This site on a phage tail assembly chaperone-like domain-containing protein from Chromobacterium posed a mixed chemical problem. Part of it was helical, with aromatic and small aliphatic side chains set among polar amides, and part was an acidic C-terminal tail with backbone groups available for hydrogen bonding. A binder, here a nanobody, had to cover the greasy patches without leaving polar groups buried and unpaired. All structures and binding effects described here were computed and would need confirming by experiment.

Target sequence: MPFYQDKSGAIHFLSDSDIDNGGEKYLPSNCTKITDAQAAAIQNPQPTSSQLAEKARLQRDNFLVATQWLVQRHRDQIEIGAATTLSADQFKELQTYRQALRDVPAQNGFPASITWPAVPACAQEVE

Starting nanobody: QVQLVETGGGLVQAGGSLRLSCVASGGNFVIITMGWFRQAPGKERDFVAGINSLSGRTYYQDSVKGRFTISRDNAKNTVYLQMNSLKPEDTAVYYCKARLVPRDNPNEPYDVWGRGTLVTVSS

The predicted pose of the binder on its target:
């Protein structure tokens, strides 16, 4: 089943019936016939480095958003002199995790290769 | 407003299987955890299984370990409960629960419950 790519890069498909009925004359000028595999690759391209970076930053931001309340609760508890839900060691671990998240774009191999920091136990509670 | 909708409940013979789904929708949020609870008639609502949406770490009530599997699809804000080797004592209304933060107010996490789906296991 033939696919065609025009000068702008757009993909056109003609069925065998379309071809038999002279459908090729309605294609834009200078179309190149391409294989099914070539058409699939054009229609489903590998992500660019920029797209991978955007996805990674969104994921990083989701981790930061999901853990921000733990930081705020700890600081609020300290400010009022209340007993803290997280220990000082747990809070340090949480903030270390959050800093490693901020540093993800600075990793060697970013964005193609990313080492995500491990989620600390204090951020993994389930009721 | 965020809503959780459970599907997949029904009537099944002992030894059978069911797959429950729960979809969170209706807002701009990040899910922290999702899980399943169940309530048999006349009993308290009990934890069944949970998953941390960030790490994928799973938790199970002892009575369902090896028989039930929780999983997630973060892109769809969906959690699944695969229930195998079902027993009559698994009969209950199953509720989805999520803890989430709104993106515009991430210091204020809150819990949302689904409406529940009935699972009946006949002997």
């Amino acid at each position: 089943m033939p696919f065609y790519q025009d000068k702008s890069g757009a993909i056109h498909f003609l069925s065998d019936s379309d071809i038999d009925n002279g459908g090729e004359k309605y294609l834009p000028s200078n179309c190149t016939k391409i294989t099914d595999a070539q058409a699939a690759a054009i229609q489903n391209p590998q992500p660019t480095s920029s797209q991978l970076a955007e996805k990674a930053r969104l994921q990083r931001d989701n981790f930061l958003v999901a853990t921000q309340w733990l930081v705020q609760r700890h600081r609020d508890q300290i400010e009022i002199g209340a007993a803290t839900t997280l220990s000082a060691d747990q809070f340090k671990e949480l903030q270390t995790y959050r800093q490693a998240l901020r540093d993800v774009p600075a990793q060697n191999g970013f964005p193609a290769s990313i080492t995500w920091p491990a989620v600390p136990a204090c951020a993994q509670e389930v009721e | 407003q965020v809503q959780l909708v459970e599907t997949g409940g029904g009537l099944v013979q002992a030894g059978g299987s069911l797959r429950l789904s729960c979809v969170a929708s209706g807002g701009n949020f990040v899910i922290i955890t999702m899980g399943w609870f169940r309530q048999a008639p006349g009993k308290e609502r009990d934890f069944v299984a949970g998953i941390n949406s960030l790490s994928g770490r799973t938790y199970y009530q002892d009575s369902v370990k090896g028989r039930f599997t929780i999983s997630r699809d973060n892109a769809k804000n969906t959690v699944y409960l695969q229930m195998n080797s079902l027993k009559p004592e698994d009969t209950a209304v199953y509720y989805c629960k999520a803890r989430l933060v709104p993106r515009d107010n991430p210091n204020e996490p809150y819990d949302v419950w689904g409406r529940g789906t009935l699972v009946t296991v006949s002997s």

Residues are numbered sequentially along each chain, not by an antibody scheme. Every replacement was made in the binder, on the best design so far.

## Mutant 1: L54→V

L54, in CDR2, lay against target F63, A66 and V119. With valine there, predicted affinity fell sharply. No reliable complex emerged, but the shorter, β-branched side chain probably could not span this hydrophobic patch between helix and tail.

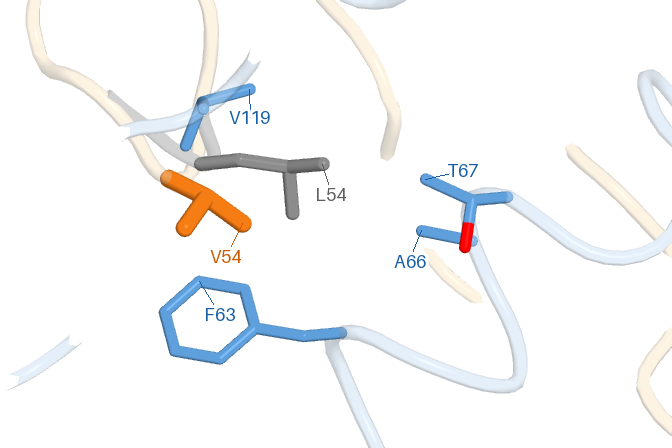
L54→V overlaid on the earlier pose, with the old side chain gray, the new one orange, and target F63, A66, T67 and V119 blue. Throughout, dashed lines are the polar contacts of just the one model drawn; a bond that most other predictions lack is treated as absent in the text.

## Mutant 2: V101→L

V101, in CDR3, rested on target V65. Lengthening it to leucine caused a large fall in predicted affinity and left the binding mode uncertain. Both residues are hydrophobic, so shape was the likelier problem, with little room for leucine against the helix.

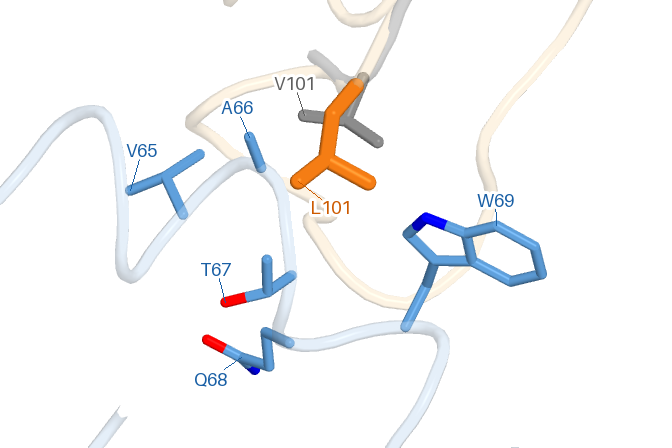
V101→L overlaid on the earlier pose, beside target V65 through W69.

## Mutant 3: V30→R and N52→Y

V30, in CDR1, touched target N62, V65 and A66, while N52, in CDR2, hydrogen-bonded to the target's A123 backbone and leaned on Q124. Predicted affinity fell steeply, and the binder could not be placed with confidence. Either larger side chain might have crowded its site.

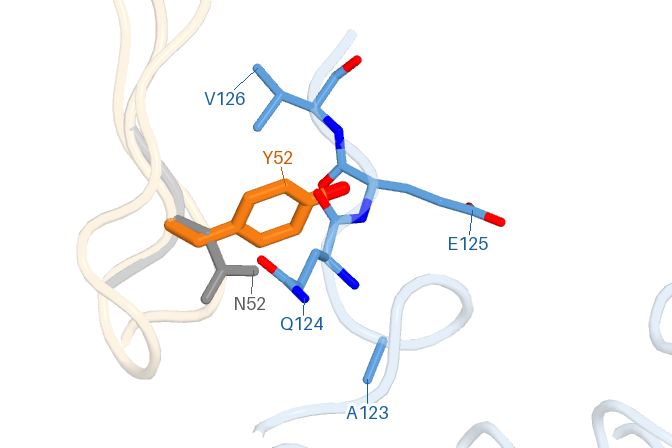
N52→Y overlaid on the earlier pose, near target A123 through V126.

## Mutant 4: N52→M and N107→G

Here N52, the partner of the target's A123 backbone, was replaced together with CDR3's N107, which hydrogen-bonded to target Q68 and touched Q72. Predicted affinity fell.

M52 lay along target Q124 and V126, and G107 only grazed W69. Both hydrogen bonds were gone, and binder I32, T33 and S55 lost packing too. Methionine's nonpolar contacts apparently could not compensate, though the two replacements were not separated.

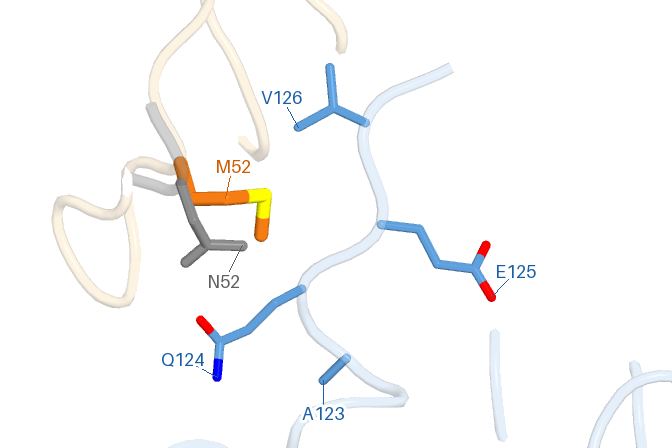
N52→M, with target A123 through V126.

## Mutant 5: S55→F

S55, in CDR2, touched target V119 and Q124 and hydrogen-bonded to the latter. Phenylalanine brought a fall in predicted affinity.

The ring reached target F63 and A123 as well, but the hydrogen bond was lost. Binder N52 also stopped packing against Q124, and L54 gave up V119 while gaining N62. The added bulk seemed to have cost both a polar anchor and its neighbours' fit.

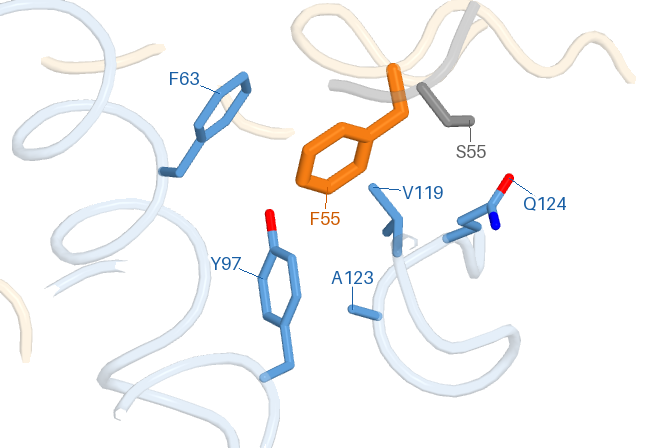
S55→F among target F63, Y97, V119, A123 and Q124.

## Mutant 6: R103→T and P106→G

In CDR3, R103 hydrogen-bonded to target N62 and P106 sat against Q68. This pair gave a large fall in predicted affinity, with no dependable pose. Threonine may have been too short to reach N62, or glycine may have loosened a loop that proline had stiffened.

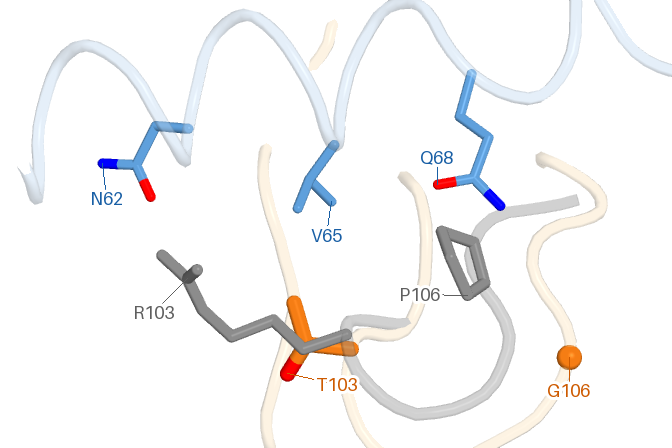
R103→T and P106→G overlaid on the earlier pose, near target N62, V65 and Q68.

## Mutant 7: N107→G and P109→L

N107 engaged target Q68 and Q72, and P109, further along CDR3, met W69. Predicted affinity fell heavily, and the docking became uncertain. Removing an amide and a proline together plausibly cost a hydrogen bond and changed the loop's shape.

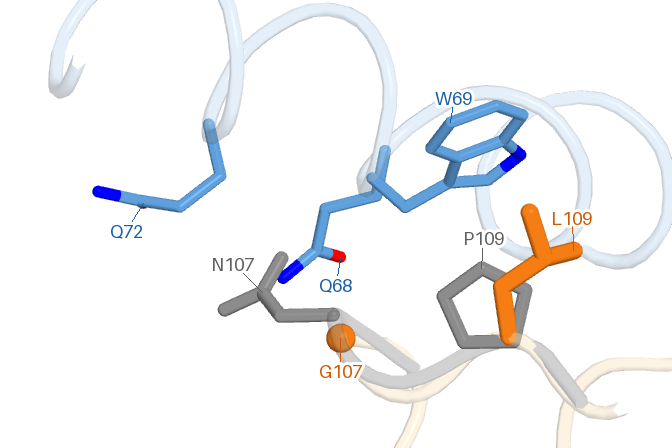
N107→G and P109→L overlaid on the earlier pose, beside target Q68, W69 and Q72.

## Mutant 8: P102→R and P109→W

Of these CDR3 prolines, P102 had no consistent target contact and P109 touched W69. Predicted affinity rose, and this mutant became the best design so far.

W109 kept the contact with target W69, R102 found no steady partner, and binder P106 gained a backbone-to-backbone hydrogen bond with W69. A broad indole could suit that aromatic neighbour, but losing either proline might also have let the loop settle differently, so the credit belonged to the pair.

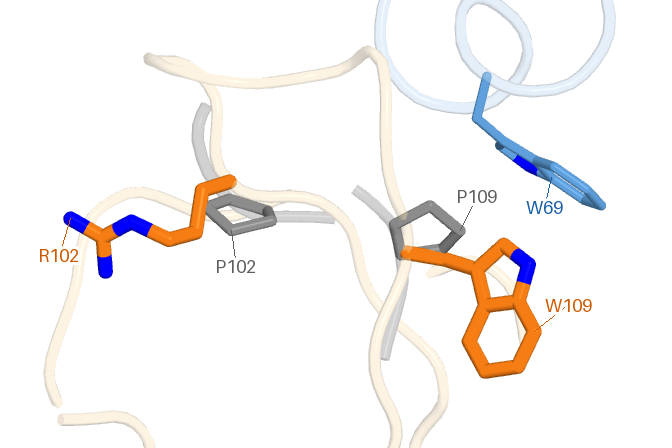
P109→W and P102→R, with target W69.

## Mutant 9: S55→P and R99→W

S55 supplied its hydrogen bond to target Q124, and R99, in CDR3, formed a salt bridge with E127. The fall in predicted affinity was severe, and no convincing complex remained. Proline lacks serine's hydroxyl, and tryptophan put an uncharged ring beside the acidic tail; either could have been responsible.

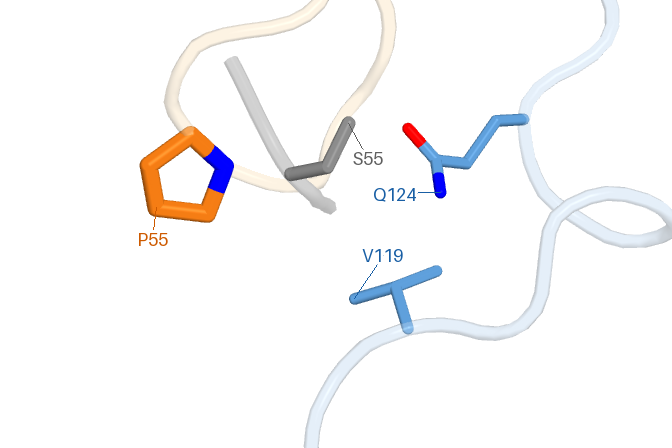
S55→P overlaid on the earlier pose, near target V119 and Q124.

## Mutant 10: K97→H and N107→L

K97, at the base of CDR3, only brushed target E127, whereas N107 held Q68 and touched Q72. Predicted affinity again fell a long way, without a trustworthy pose. Leucine is close to asparagine in size but cannot form its hydrogen bond, a plausible cause, although histidine may have contributed.

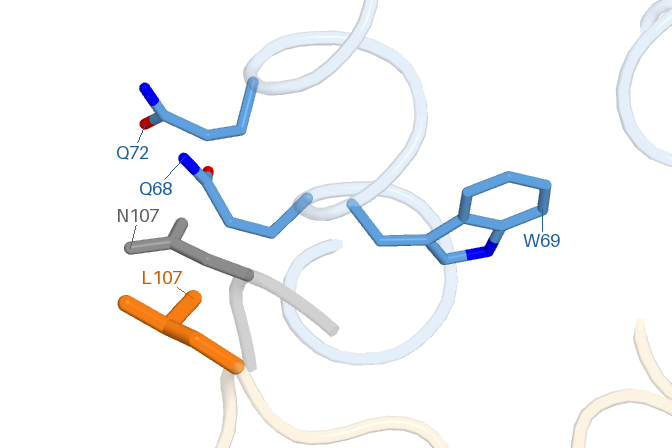
N107→L overlaid on the earlier pose, beside target Q68, W69 and Q72.

## Mutant 11: L54→V

This replacement returned in the design carrying R102 and W109, where L54 still covered target F63, A66 and V119. Predicted affinity fell, though less drastically than before.

V54 kept F63 and V119 but missed A66, and binder R99 lost its salt bridge to E127. Seen in two backgrounds, the fall suggested that this patch needed leucine's reach.

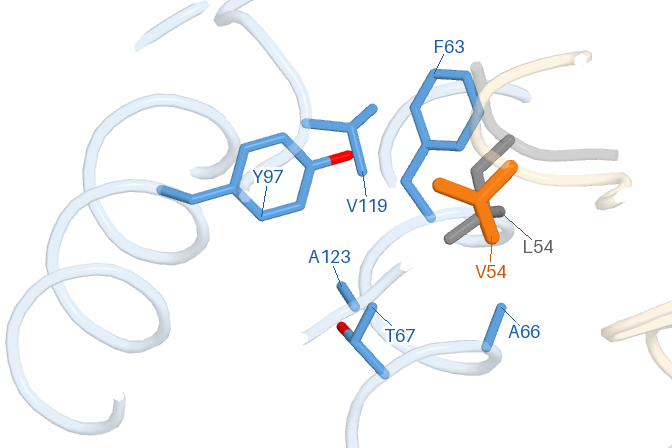
L54→V among target F63, A66, T67, Y97, V119 and A123.

## Mutant 12: Y59→E

Y59, in CDR2, hydrogen-bonded to the target's Q124 backbone and lay against V126. With glutamate, predicted affinity rose, and E59 was carried forward.

E59 still touched V126, but sat near the like charge of target E127, and the R99 salt bridge disappeared. Meanwhile, binder R57 took over the bond to the Q124 backbone, and N52 gained one to the E125 backbone. Removing the ring may have let the tail fit CDR2 better, outweighing the unfavourable charge.

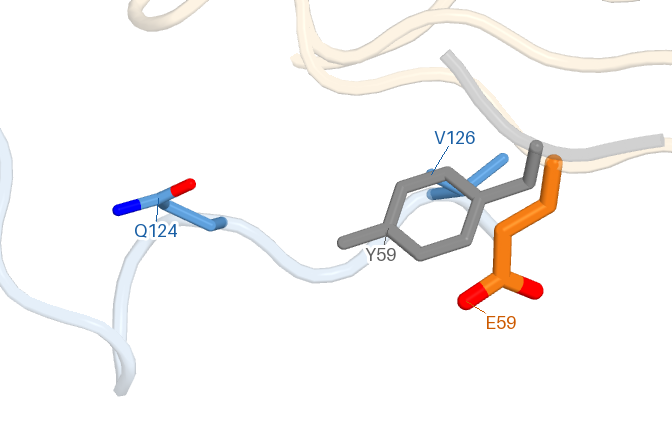
Y59→E, with target Q124 and V126.

## Mutant 13: E59→L and R99→K

E59 touched target V126 close to E127, which R99 now barely reached. Predicted affinity was essentially unchanged, so E59 and R99 stayed.

L59 kept the V126 contact without the repulsion, K99 formed a salt bridge with target E125, and binder T33 also met E125. These attractive contacts did not explain the lack of gain. The result did suggest that position 59 had no strict need for an acid.

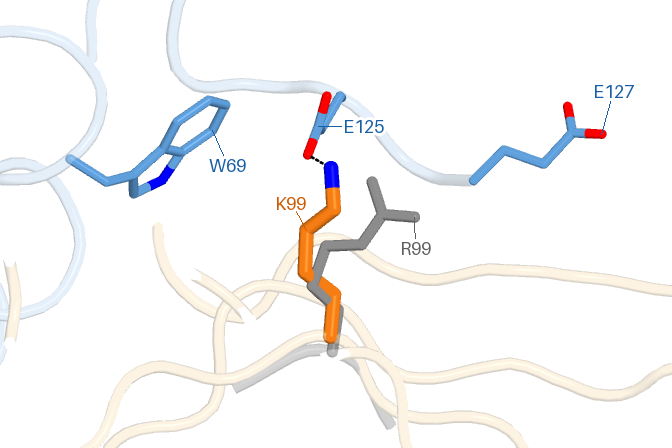
R99→K, with target W69, E125 and E127.

## Mutant 14: L54→Q and T58→I

In CDR2, L54 covered target F63, A66 and V119, while T58 just skimmed V126. A large fall in predicted affinity followed, and the binder's placement was unresolved. Burying glutamine's amide in a hydrophobic patch seemed the likelier cause, though I58 was never tested alone.

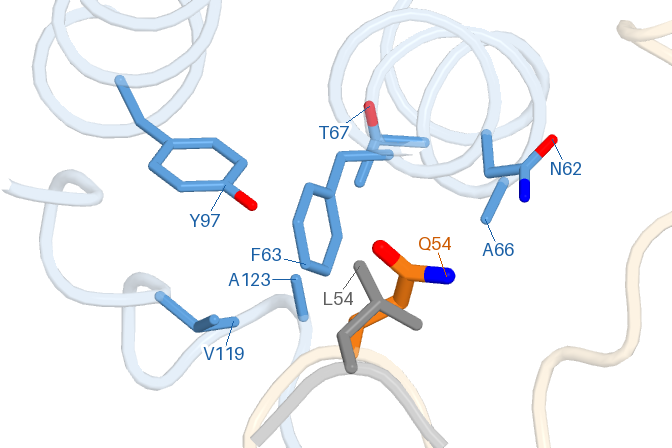
L54→Q overlaid on the earlier pose, among target N62, F63, A66, T67, Y97, V119 and A123.

## Mutant 15: I31→V and I32→Y

In CDR1, I31 made no lasting target contact and I32 touched W69. Predicted affinity rose, making this the best design so far.

V31 still had no steady contact, but Y32 stretched from target W69 and L70 to A123 and E125, hydrogen-bonding to the A123 backbone and to E125. Binder V101 also gained A66 and W69. Tyrosine offered a ring to the helix and a hydroxyl to the tail, which probably explained the rise, although V31 came with it.

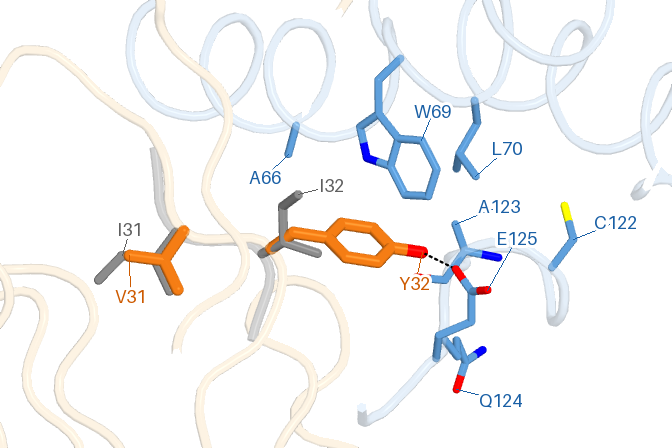
I32→Y and I31→V, with target A66, W69, L70 and C122 through E125.

## Mutant 16: Y32→D and N107→S

Y32 linked target W69 and L70 to A123 and E125, and N107 still bonded to Q68. Predicted affinity fell sharply, leaving no credible pose. Aspartate removed the ring and would have brought negative charge toward E125, while serine may have fallen short of Q68.

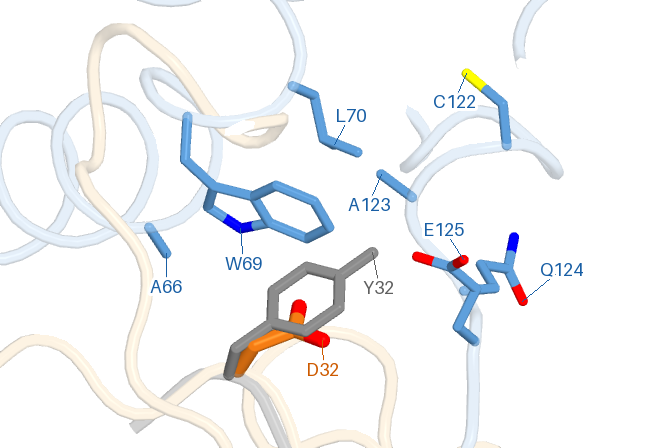
Y32→D overlaid on the earlier pose, with target A66, W69, L70 and C122 through E125.

## Mutant 17: R99→T and E108→D

Both CDR3 residues were peripheral, R99 grazing target W69 and E127, and E108 only W69. Predicted affinity fell markedly.

The binder shifted its pose, and neither new residue held a steady contact. Such light original contacts could not explain so large a fall; the longer side chains may have supported the loop's shape.

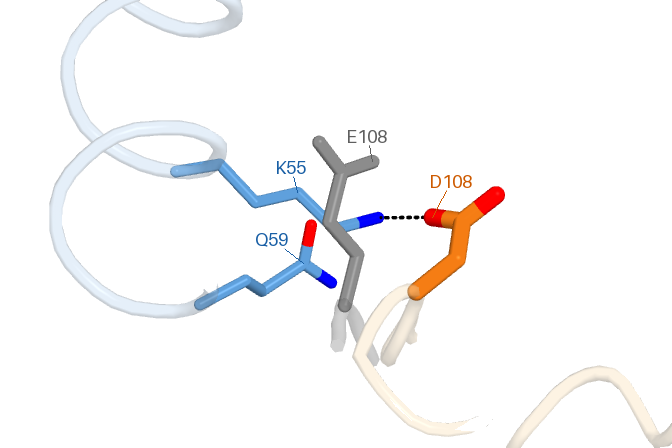
E108→D near target K55 and Q59, with the old binder overlaid on the new pose.

## Mutant 18: V30→Y and S55→G

V30 sat against target N62, V65 and A66, and S55 touched V119 and bonded to Q124. Together these replacements made predicted affinity fall steeply, with no well-defined complex. Tyrosine, like arginine earlier, may have been too large at position 30, and glycine removed the hydroxyl at 55.

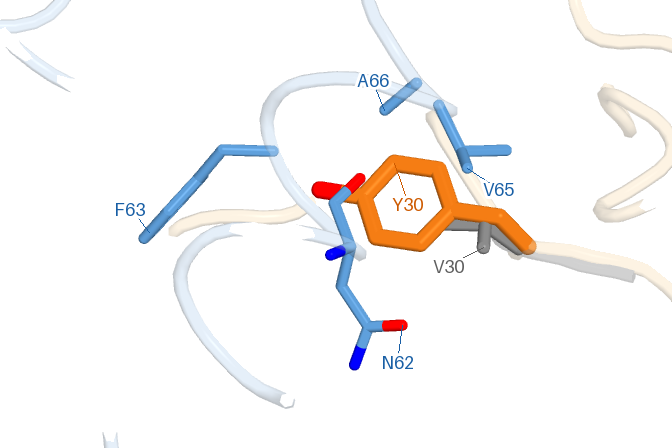
V30→Y overlaid on the earlier pose, near target N62, F63, V65 and A66.

## What the target asked of a binder

Mutant 15 was the best design overall, carrying I31→V, I32→Y, Y59→E, P102→R and P109→W. Its modelled interface was confident, and its predicted affinity was far above that of the start.

Final nanobody: QVQLVETGGGLVQAGGSLRLSCVASGGNFVVYTMGWFRQAPGKERDFVAGINSLSGRTEYQDSVKGRFTISRDNAKNTVYLQMNSLKPEDTAVYYCKARLVRRDNPNEWYDVWGRGTLVTVSS

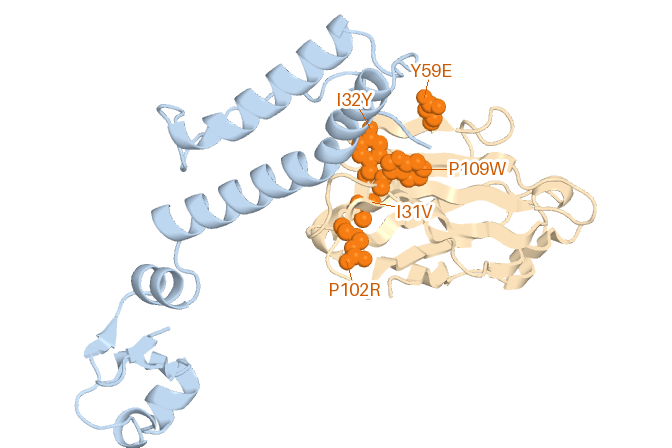
The final complex, with the target pale blue, the binder pale orange, and side chains differing from the start as orange spheres.

The predictions favoured a binder that held helix and tail together. On the helix, they favoured compact valines at binder positions 30 and 101 against target V65 and A66, leucine at 54 reaching across to V119, and tryptophan at 109 beside W69, introduced together with R102. Tyrosine at 32 bridged the two surfaces. Binder R103 and N107 supplied hydrogen bonds to target N62 and Q68, although neither was replaced alone.

Along the tail, the favoured arrangement had binder N52 and R57 bonding to the backbone, a small hydroxyl at 55 for target Q124, and T33, F47 and E59 around V126. Salt bridges to the tail's glutamates were no reliable guide to predicted affinity.

The clearest things to avoid, each tested singly, were shortening L54, enlarging V101 and putting a bulky ring at 55. Paired replacements also argued against bulk at 30, an acid at 32, a polar residue at 54, shortening R99, and removing the amide of N52 or N107.